An aspartate sits on a loop of the target, a YlxR family protein from a Deltaproteobacteria bacterium, in a site otherwise rich in arginines. Facing it is an antibody Fv, with chains VH and VL. All structures and outcomes here are computed, not measured.

Target: MSKSLQLRTCLGCGQRAPQPELVRLAAMPDGAIAADWRHRQPGRGGYLHQERSCWERFAARKGPVRSLQRSMSRAERQLLVARLRADSEL

Starting design: VH: EVQLQQSGPELVKPGASVKMSCKASGYTFTDYNMHWNKQSHGKSLEWIGYIRPVTGETGYNHKFKGKATLTVDKSSSTAYMDVRTLTSEDSAVYYCGRREDFSFEYWGQGTTLTVSS VL: DVLMTQTPLSLPVSLGDQASISCRSSQTGDPEIIRDYFEWYLQKPGQSPKLLIYKVSNRASGVPDRFSGSGSGTDFTLKISRVEAEDLGVYYCFQSFGNPLTFGGGTKLEIK

Backbone model:
């Protein structure tokens, strides 16, 4: 019996996509926003396509990220994207 | 060159409060979270909590909730920690530290607090 | 709370020896999650701690390659291939996956 796919809005491009196609972002215990690959962090998540164009769009912004209920500076977004790029190259 | 300059040593009596500071320079203060760590004499480090200067949002180690209060002054690029209802157990060196990419790459020089009757 | 247990508490060495310091996390569950949130610090006498290793095995800027970190599951190791006098001090492991963030109890590397 198949389940309905859960759709999430990409924070980069604004398009909806099935959750398995997206990387989840969550607030970490140290206050950073980071990829939560195992869906271990509680609370609401943000989502991004695993595509550089979506990451670059996200990193160019600042201010509120409603799905995370937090503001993120441009520097925080840029650091997050840099980590995603490093992880994907491995 | 990133620098975290902490306020000088404090000698206080039990029951008082103290407010220590950590002045940041060499970077945009609101871009990174500031953390505080405690090191009692001859013991390991304990994490106290963080503050996000951009919003004032804080997160605390449950052991320090109600004991320590973290604030910032964006205009002076300074983080503060207020420790209340002091006892001898609060005697320690307190460090501020900037976290970046899941590490404490920059630390203040420490503020020594001595609580003596 | 996640307990970080370091062994040994004191590690006497001769200069030029290899040194090995262990850290065990009480965190259970997926070991790959801990990897991104595990660090080593060195505190030399009279100084603030300094970052040595982040994400288990990545050396911080300026850290000599005689330092190496490794780990799997909940067990982590810091190795120094040839101890030099500048390496003496107290080593702390640290995790930032769980609140509260926690340090290990420390391992003092000292001359025999």
């Amino acid at each position: 019996m198949s389940k309905s796919l859960q759709l999430r809005t990409c924070l980069g491009c604004g398009q909806r996509a099935p959750q398995p196609e997206l990387v989840r972002l969550a607030a970490m215990p140290d206050g950073a926003i980071a990829a939560d690959w195992r869906h271990r962090q509680p609370g609401r998540g943000g989502y991004l396509h695993q595509e550089r164009s979506c990451w670059e769009r996200f990193a160019a912004r600042k201010g509120p990220v409603r799905s995370l209920q937090r503001s993120m500076s441009r520097a925080e977004r840029q650091l997050l994207v840099a980590r995603l790029r490093a992880d994907s190259e491995l | 060159e990133v620098q975290l300059q902490q306020s000088g040593p404090e000698l206080v009596k039990p029951g008082a409060s103290v407010k220590m500071s950590c002045k940041a320079s060499g970077y945009t203060f609101t871009d990174y979270n500031m953390h505080w760590n405690k090191q009692s004499h001859g013991k390991s480090l304990e994490w106290i909590g963080y503050i996000r200067p951009v919003t004032g949002e804080t997160g605390y180690n449950h052991k320090f909730k109600g004991k320590a209060t973290l604030t910032v002054d964006k205009s002076s690029s300074t983080a503060y920690m207020d420790v209340r209802t002091l006892t001898s157990e609060d005697s320690a060196v307190y460090y501020c530290g900037r976290r970046e990419d899941f590490s404490f790459e920059y630390w203040g020089q420490g503020t020594t607090l001595t609580v003596s009757s | 709370d996640v307990l970080m247990t370091q062994t040994p508490l004191s590690l006497p060495v001769s200069l030029g020896d290899q040194a090995s310091i262990s850290c065990r996390s009480s965190q259970t569950g997926d070991p790959e999650i801990i990897r991104d949130y595990f660090e080593w610090y060195l505190q030399k006498p009279g100084q603030s701690p300094k970052l040595l290793i982040y994400k288990v095995s990545n050396r911080a800027s300026g850290v000599p390659d005689r330092f190496s970190g490794s780990g799997s599951g909940t067990d982590f190791t810091l190795k120094i291939s040839r101890v030099e006098a500048e390496d003496l001090g107290v080593y702390y492991c640290f995790q930032s996956f769980g609140n509260p963030l926690t340090f290990g109890g420390g391992t003092k590397l000292e001359i025999k």

Numbering is sequential along each chain. Each trial alters the best design so far, called the parent.

## VH 57 and VL 97

VH E57 forms a salt bridge with target R70, and VL F97 grazes target P29 and Q41. Are VH E57Y and VL F97W likely to hurt the interaction?

Yes, predicted binding falls sharply. No reliable pose emerges, so the lost charge pair is only a suspect.

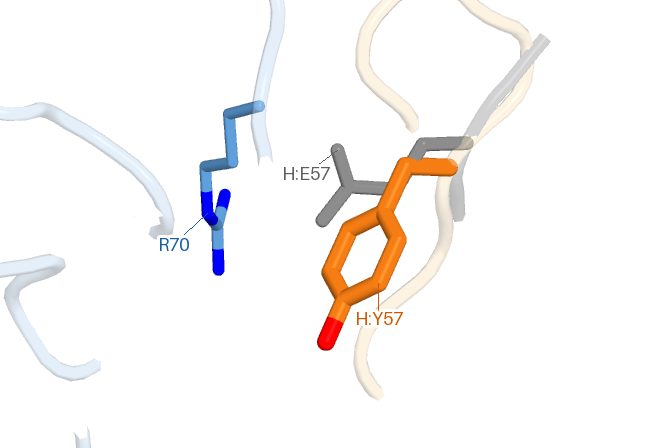
VH E57Y beside target R70, with the old side chain gray, the new one orange and target residues blue. Throughout, dashed lines are the polar contacts of just the one model drawn; the text follows the consensus of the predictions, so the two can differ.

## Two tyrosines

VH Y32 brushes target L79, and VL Y37 brushes target M28. Does a version with VH Y32I and VL Y37R bind better?

Yes, predicted binding improves, and both replacements are kept. VH I32 makes no lasting contact, while VL R37 lies against target M28 and pairs with target D30. That new salt bridge is the likelier cause, though neither replacement is tested alone.

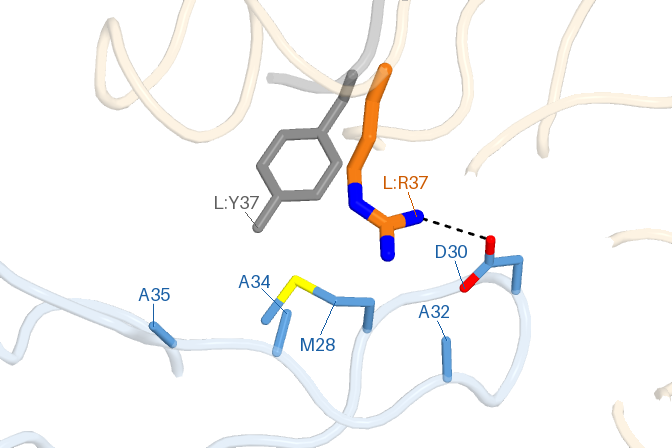
VL Y37R with target M28, D30, A32, A34 and A35.

## VH 101

VH D101, in CDR-H3, pairs with target R83. Does binding survive VH D101E intact?

Yes, it is predicted to stay about level, and the parent stands. The longer glutamate keeps the bridge and rests against the arginine, so either acid seems to serve.

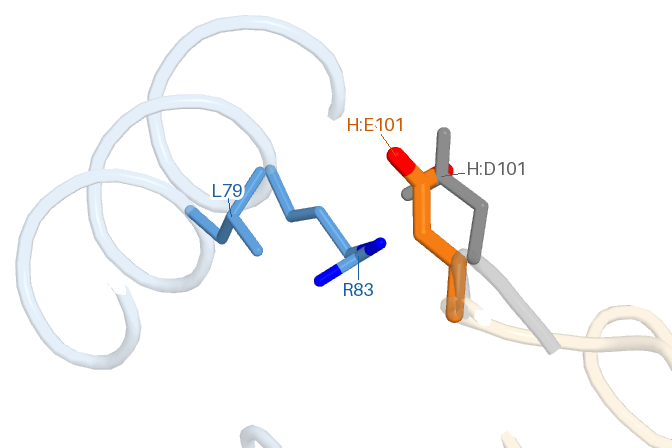
VH D101E with target L79 and R83.

## VH 101 with VL 55 and 101

VH D101 bridges to target R83, VL K55 lies near that same positive charge, and VL L101 covers target P29 and D30. With VH D101E, VL K55R and VL L101I, would binding suffer?

No, it is predicted to improve, and all three carry forward. VH E101 keeps the bridge and reaches target L79, while the VL contacts look unchanged. Since the glutamate alone makes little difference, the gain presumably involves a VL replacement, but the contacts do not show how.

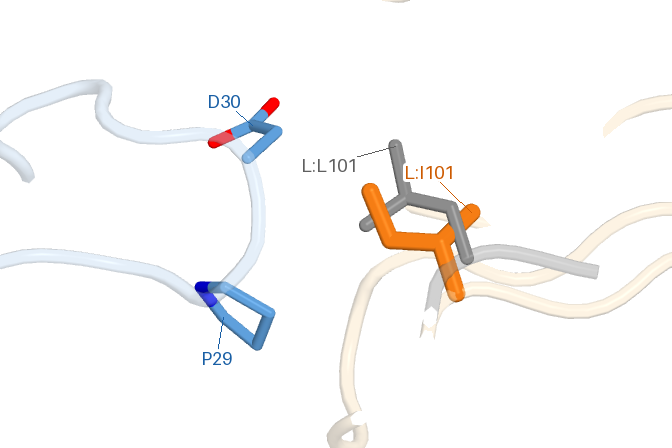
VL L101I with target P29 and D30.

## CDR-H2 and VL 35

VH Y50 rests on target D30 and G31, VH T55 grazes target S71, and VL R35 pairs with target D87. Should we expect improvement from VH Y50N, VH T55V and VL R35Y?

No, expect a steep decline, with no dependable pose. Losing the ring's packing or the salt bridge could each be responsible.

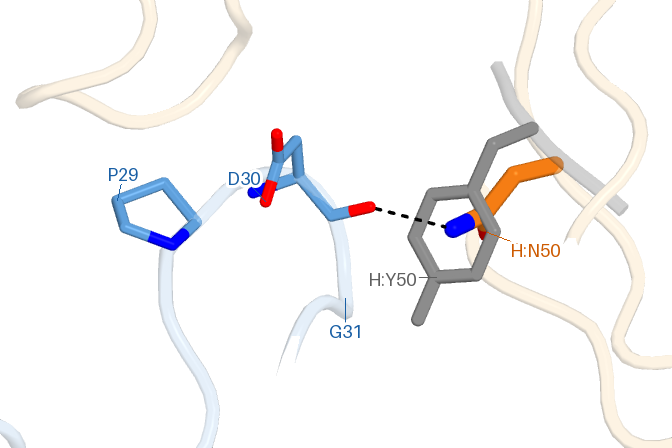
VH Y50N with target P29, D30 and G31.

## VH 99

VH R99 also forms a salt bridge with target D30. Is VH R99K likely to hurt?

No, the predicted interaction is much the same, and arginine stays. Lysine keeps the bridge and packs against the aspartate, suggesting that either positive side chain will do.

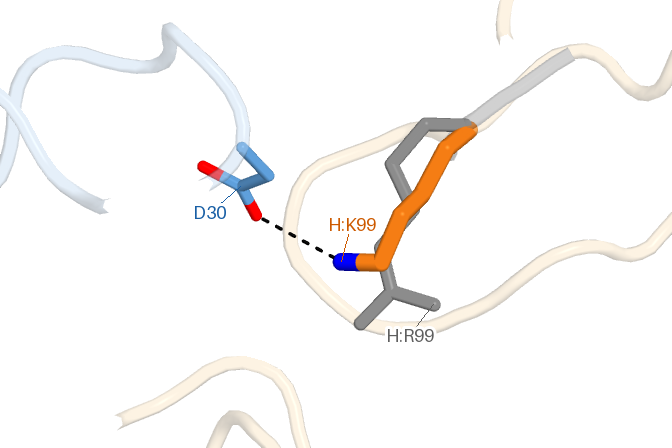
VH R99K with target D30.

## Two VH rings

VH Y50 covers target D30 and G31, and VH F102 leans on target R83. Do VH Y50L and VH F102Y improve binding?

No, predicted binding declines. VH Y102 keeps its contact, but VH L50 misses target G31, and the bridge from VH E57 to target R70 disappears. A flat ring may cover this loop better than leucine does.

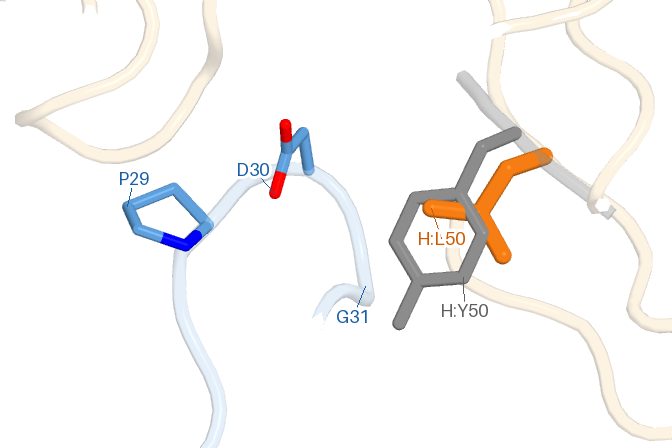
VH Y50L with target P29, D30 and G31.

## VH 57 and VL 31

VH E57 pairs with target R70, and VL P31 sits against target R38. Does binding survive VH E57W and VL P31D intact?

No, it weakens greatly in the model. The tryptophan touches target R70 but cannot balance its charge, and VL D31 has no stable contact. Both aromatic replacements at VH 57 accompany large losses, hinting that target R70 needs an acid, though neither comes alone.

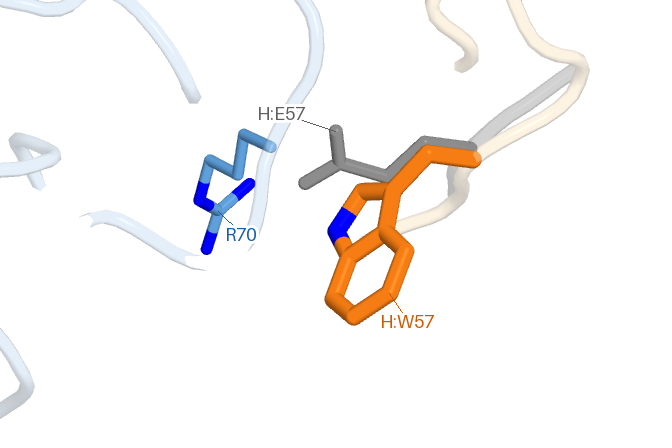
VH E57W with target R70.

## VH 33 and 102

VH N33 hydrogen-bonds to the backbone of target D30, and VH F102 contacts target R83. Would binding suffer with VH N33D and VH F102S?

No, it is predicted to hold steady, and the parent remains. VH D33 only skims the target, VH S102 loses contact, and VH E101 loses its bridge to target R83. These contacts appear dispensable, unless new packing elsewhere compensates.

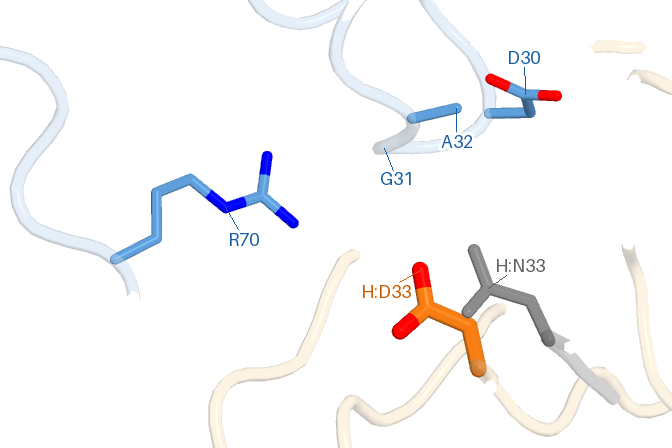
VH N33D with target D30, G31, A32 and R70.

## VL 37 and 99

VL R37 engages target M28 and D30, and VL N99 lies on target P29. Should we expect VL R37I and VL N99Y to help?

No, expect a large decline. The isoleucine loses both contacts, and the tyrosine hardly reaches target P29. Together with the earlier gain, this suggests that VL 37 needs length and positive charge.

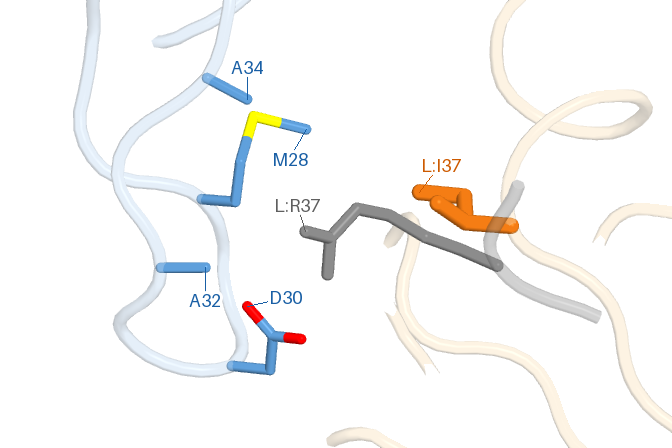
VL R37I with target M28, D30, A32 and A34.

## VH 33 and VL 97

VH N33 bonds to the backbone of target D30, and VL F97 just touches target P29. Are VH N33Q and VL F97D likely to hurt?

Yes, the predicted loss is large. The pose shifts, with VH Q33 bonding to the backbone of target G31 and VL D97 still at the margin. The phenylalanine may support the binder's own loops, but the contacts leave the cause open.

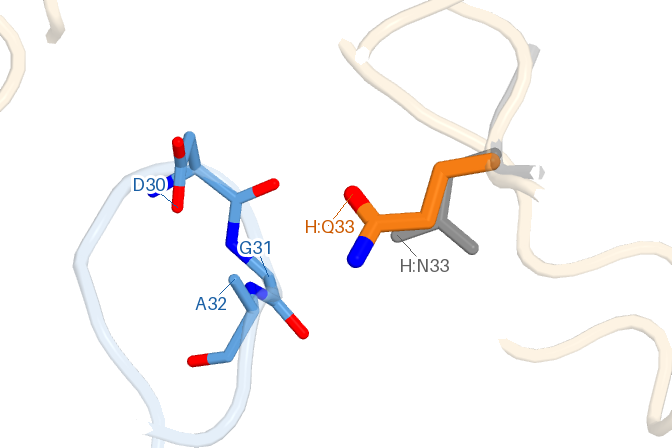
VH N33Q with target D30, G31 and A32.

## VH 102 and VL 101

VH F102 meets target R83, and VL I101 meets target P29 and D30. Is binding better with VH F102L and VL I101T?

No, predicted binding drops. VH L102 loses contact, while VL T101 keeps both partners. Since serine at VH 102 is tolerated in another pairing, suspicion falls on the threonine, a smaller, more polar neighbour for the target's proline.

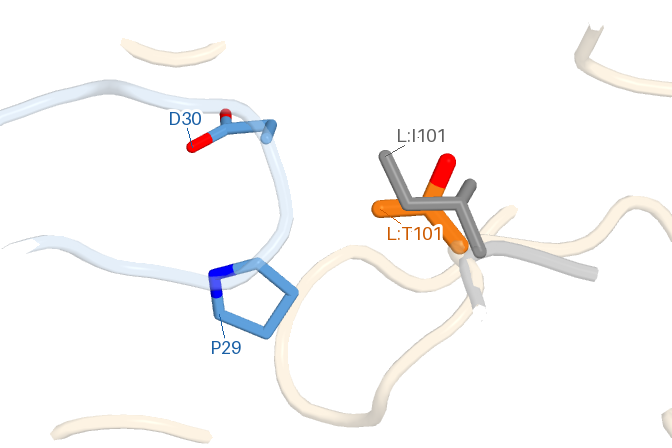
VL I101T with target P29 and D30.

## VH 55

VH T55 makes only glancing contact with target S71. Does binding survive VH T55D intact?

Yes, and it is predicted to improve, giving a new parent. The aspartate packs against target S71 and accepts a hydrogen bond from its backbone. VH D31, N33 and H35 also gain hydrogen bonds, so this one replacement may seat VH more snugly.

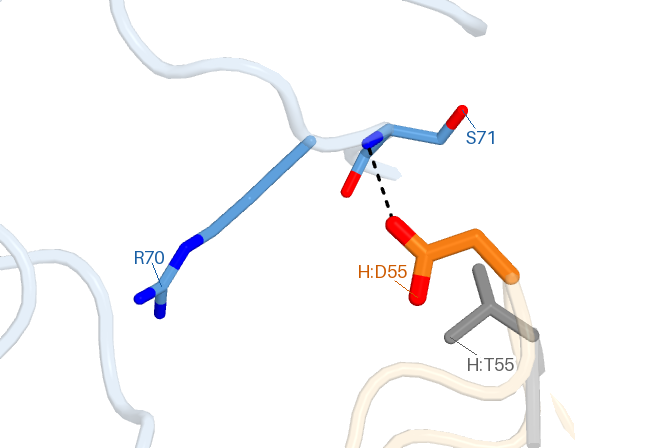
VH T55D with target R70 and S71.

## CDR-L1 and VH 102

VH F102 touches target R83. VL D30 pairs with target R40, despite lying near the like-charged target D36, and VL E32 pairs with target R38. Would binding suffer with VH F102S, VL D30K and VL E32G?

Yes, the model has it suffering. The serine grazes target D30, the lysine merely rests on target R40, and the glycine loses contact. Removing two salt bridges is the likeliest explanation.

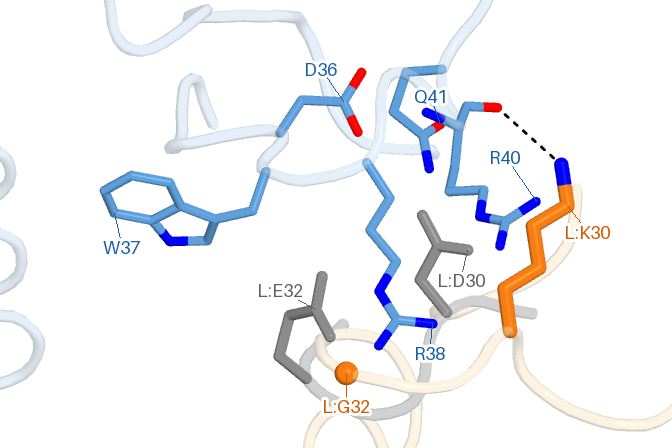
VL D30K and VL E32G with target D36, W37, R38, R40 and Q41.

## VH 31 and 50 with VL 30

VH D31 hydrogen-bonds to target S73 and touches target A75, VH Y50 covers target D30 and G31, and VL D30 pairs with target R40. Should we expect improvement from VH D31R, VH Y50D and VL D30E?

No, expect a severe decline, with no trustworthy pose. An acid at VH 50 could repel target D30, although the other replacements may share the blame.

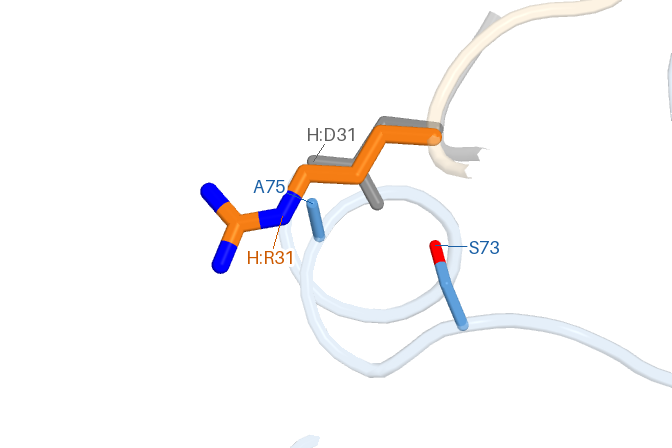
VH D31R laid onto the parent's pose, with target S73 and A75.

## VH 52

VH R52 bonds to the backbone of target G31 and S71 and pairs with target E76. Is VH R52P likely to hurt?

No, predicted binding is about unchanged, and the parent is retained. Proline gives up those bonds and only grazes target R70, whose salt bridge passes from VH E57 to VH D55. The contacts do not fully explain this tolerance.

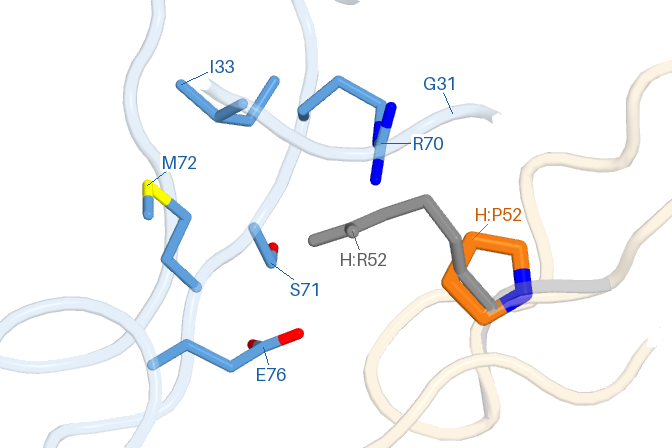
VH R52P with target G31, I33, R70, S71, M72 and E76.

## What the predictions favor

The best design carries VH Y32I, T55D and D101E with VL Y37R, K55R and L101I. It has a confidently modelled interface and is predicted to bind far better than the start.

Final design: VH: EVQLQQSGPELVKPGASVKMSCKASGYTFTDINMHWNKQSHGKSLEWIGYIRPVDGETGYNHKFKGKATLTVDKSSSTAYMDVRTLTSEDSAVYYCGRREEFSFEYWGQGTTLTVSS VL: DVLMTQTPLSLPVSLGDQASISCRSSQTGDPEIIRDRFEWYLQKPGQSPKLLIYRVSNRASGVPDRFSGSGSGTDFTLKISRVEAEDLGVYYCFQSFGNPITFGGGTKLEIK

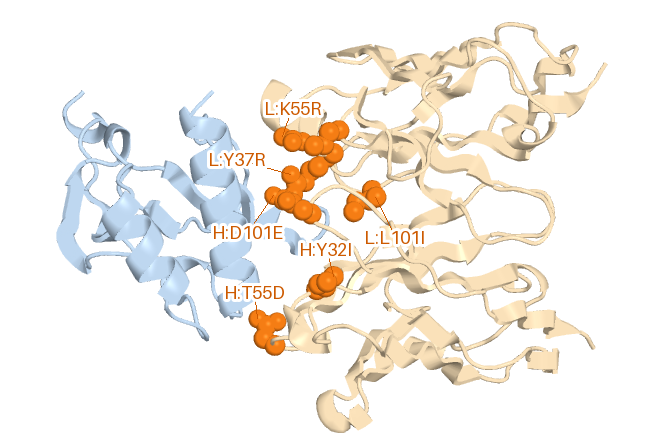
The final complex, with the target pale blue, the binder pale orange and side chains that differ from the start as orange spheres.

The predictions favor surrounding target D30 with positive charge, from arginine at VL 37 and arginine or lysine at VH 99. Its loop seems to want tyrosine at VH 50 and a branched hydrophobe at VL 101. Aspartate at VH 55, bonding to target S71, is the one gain traced to a single replacement.

They also favor acids facing the target's arginines: VH 57 for R70, VL 30 for R40 and VL 32 for R38. VH 101 accepts either acid opposite target R83, and VH 52 tolerates even proline.

Avoid stripping the charges from VL 30, 32 or 37, putting aromatics at VH 57, or replacing VH Y50 or VL F97. These cautions come from combined replacements, so each is an inference.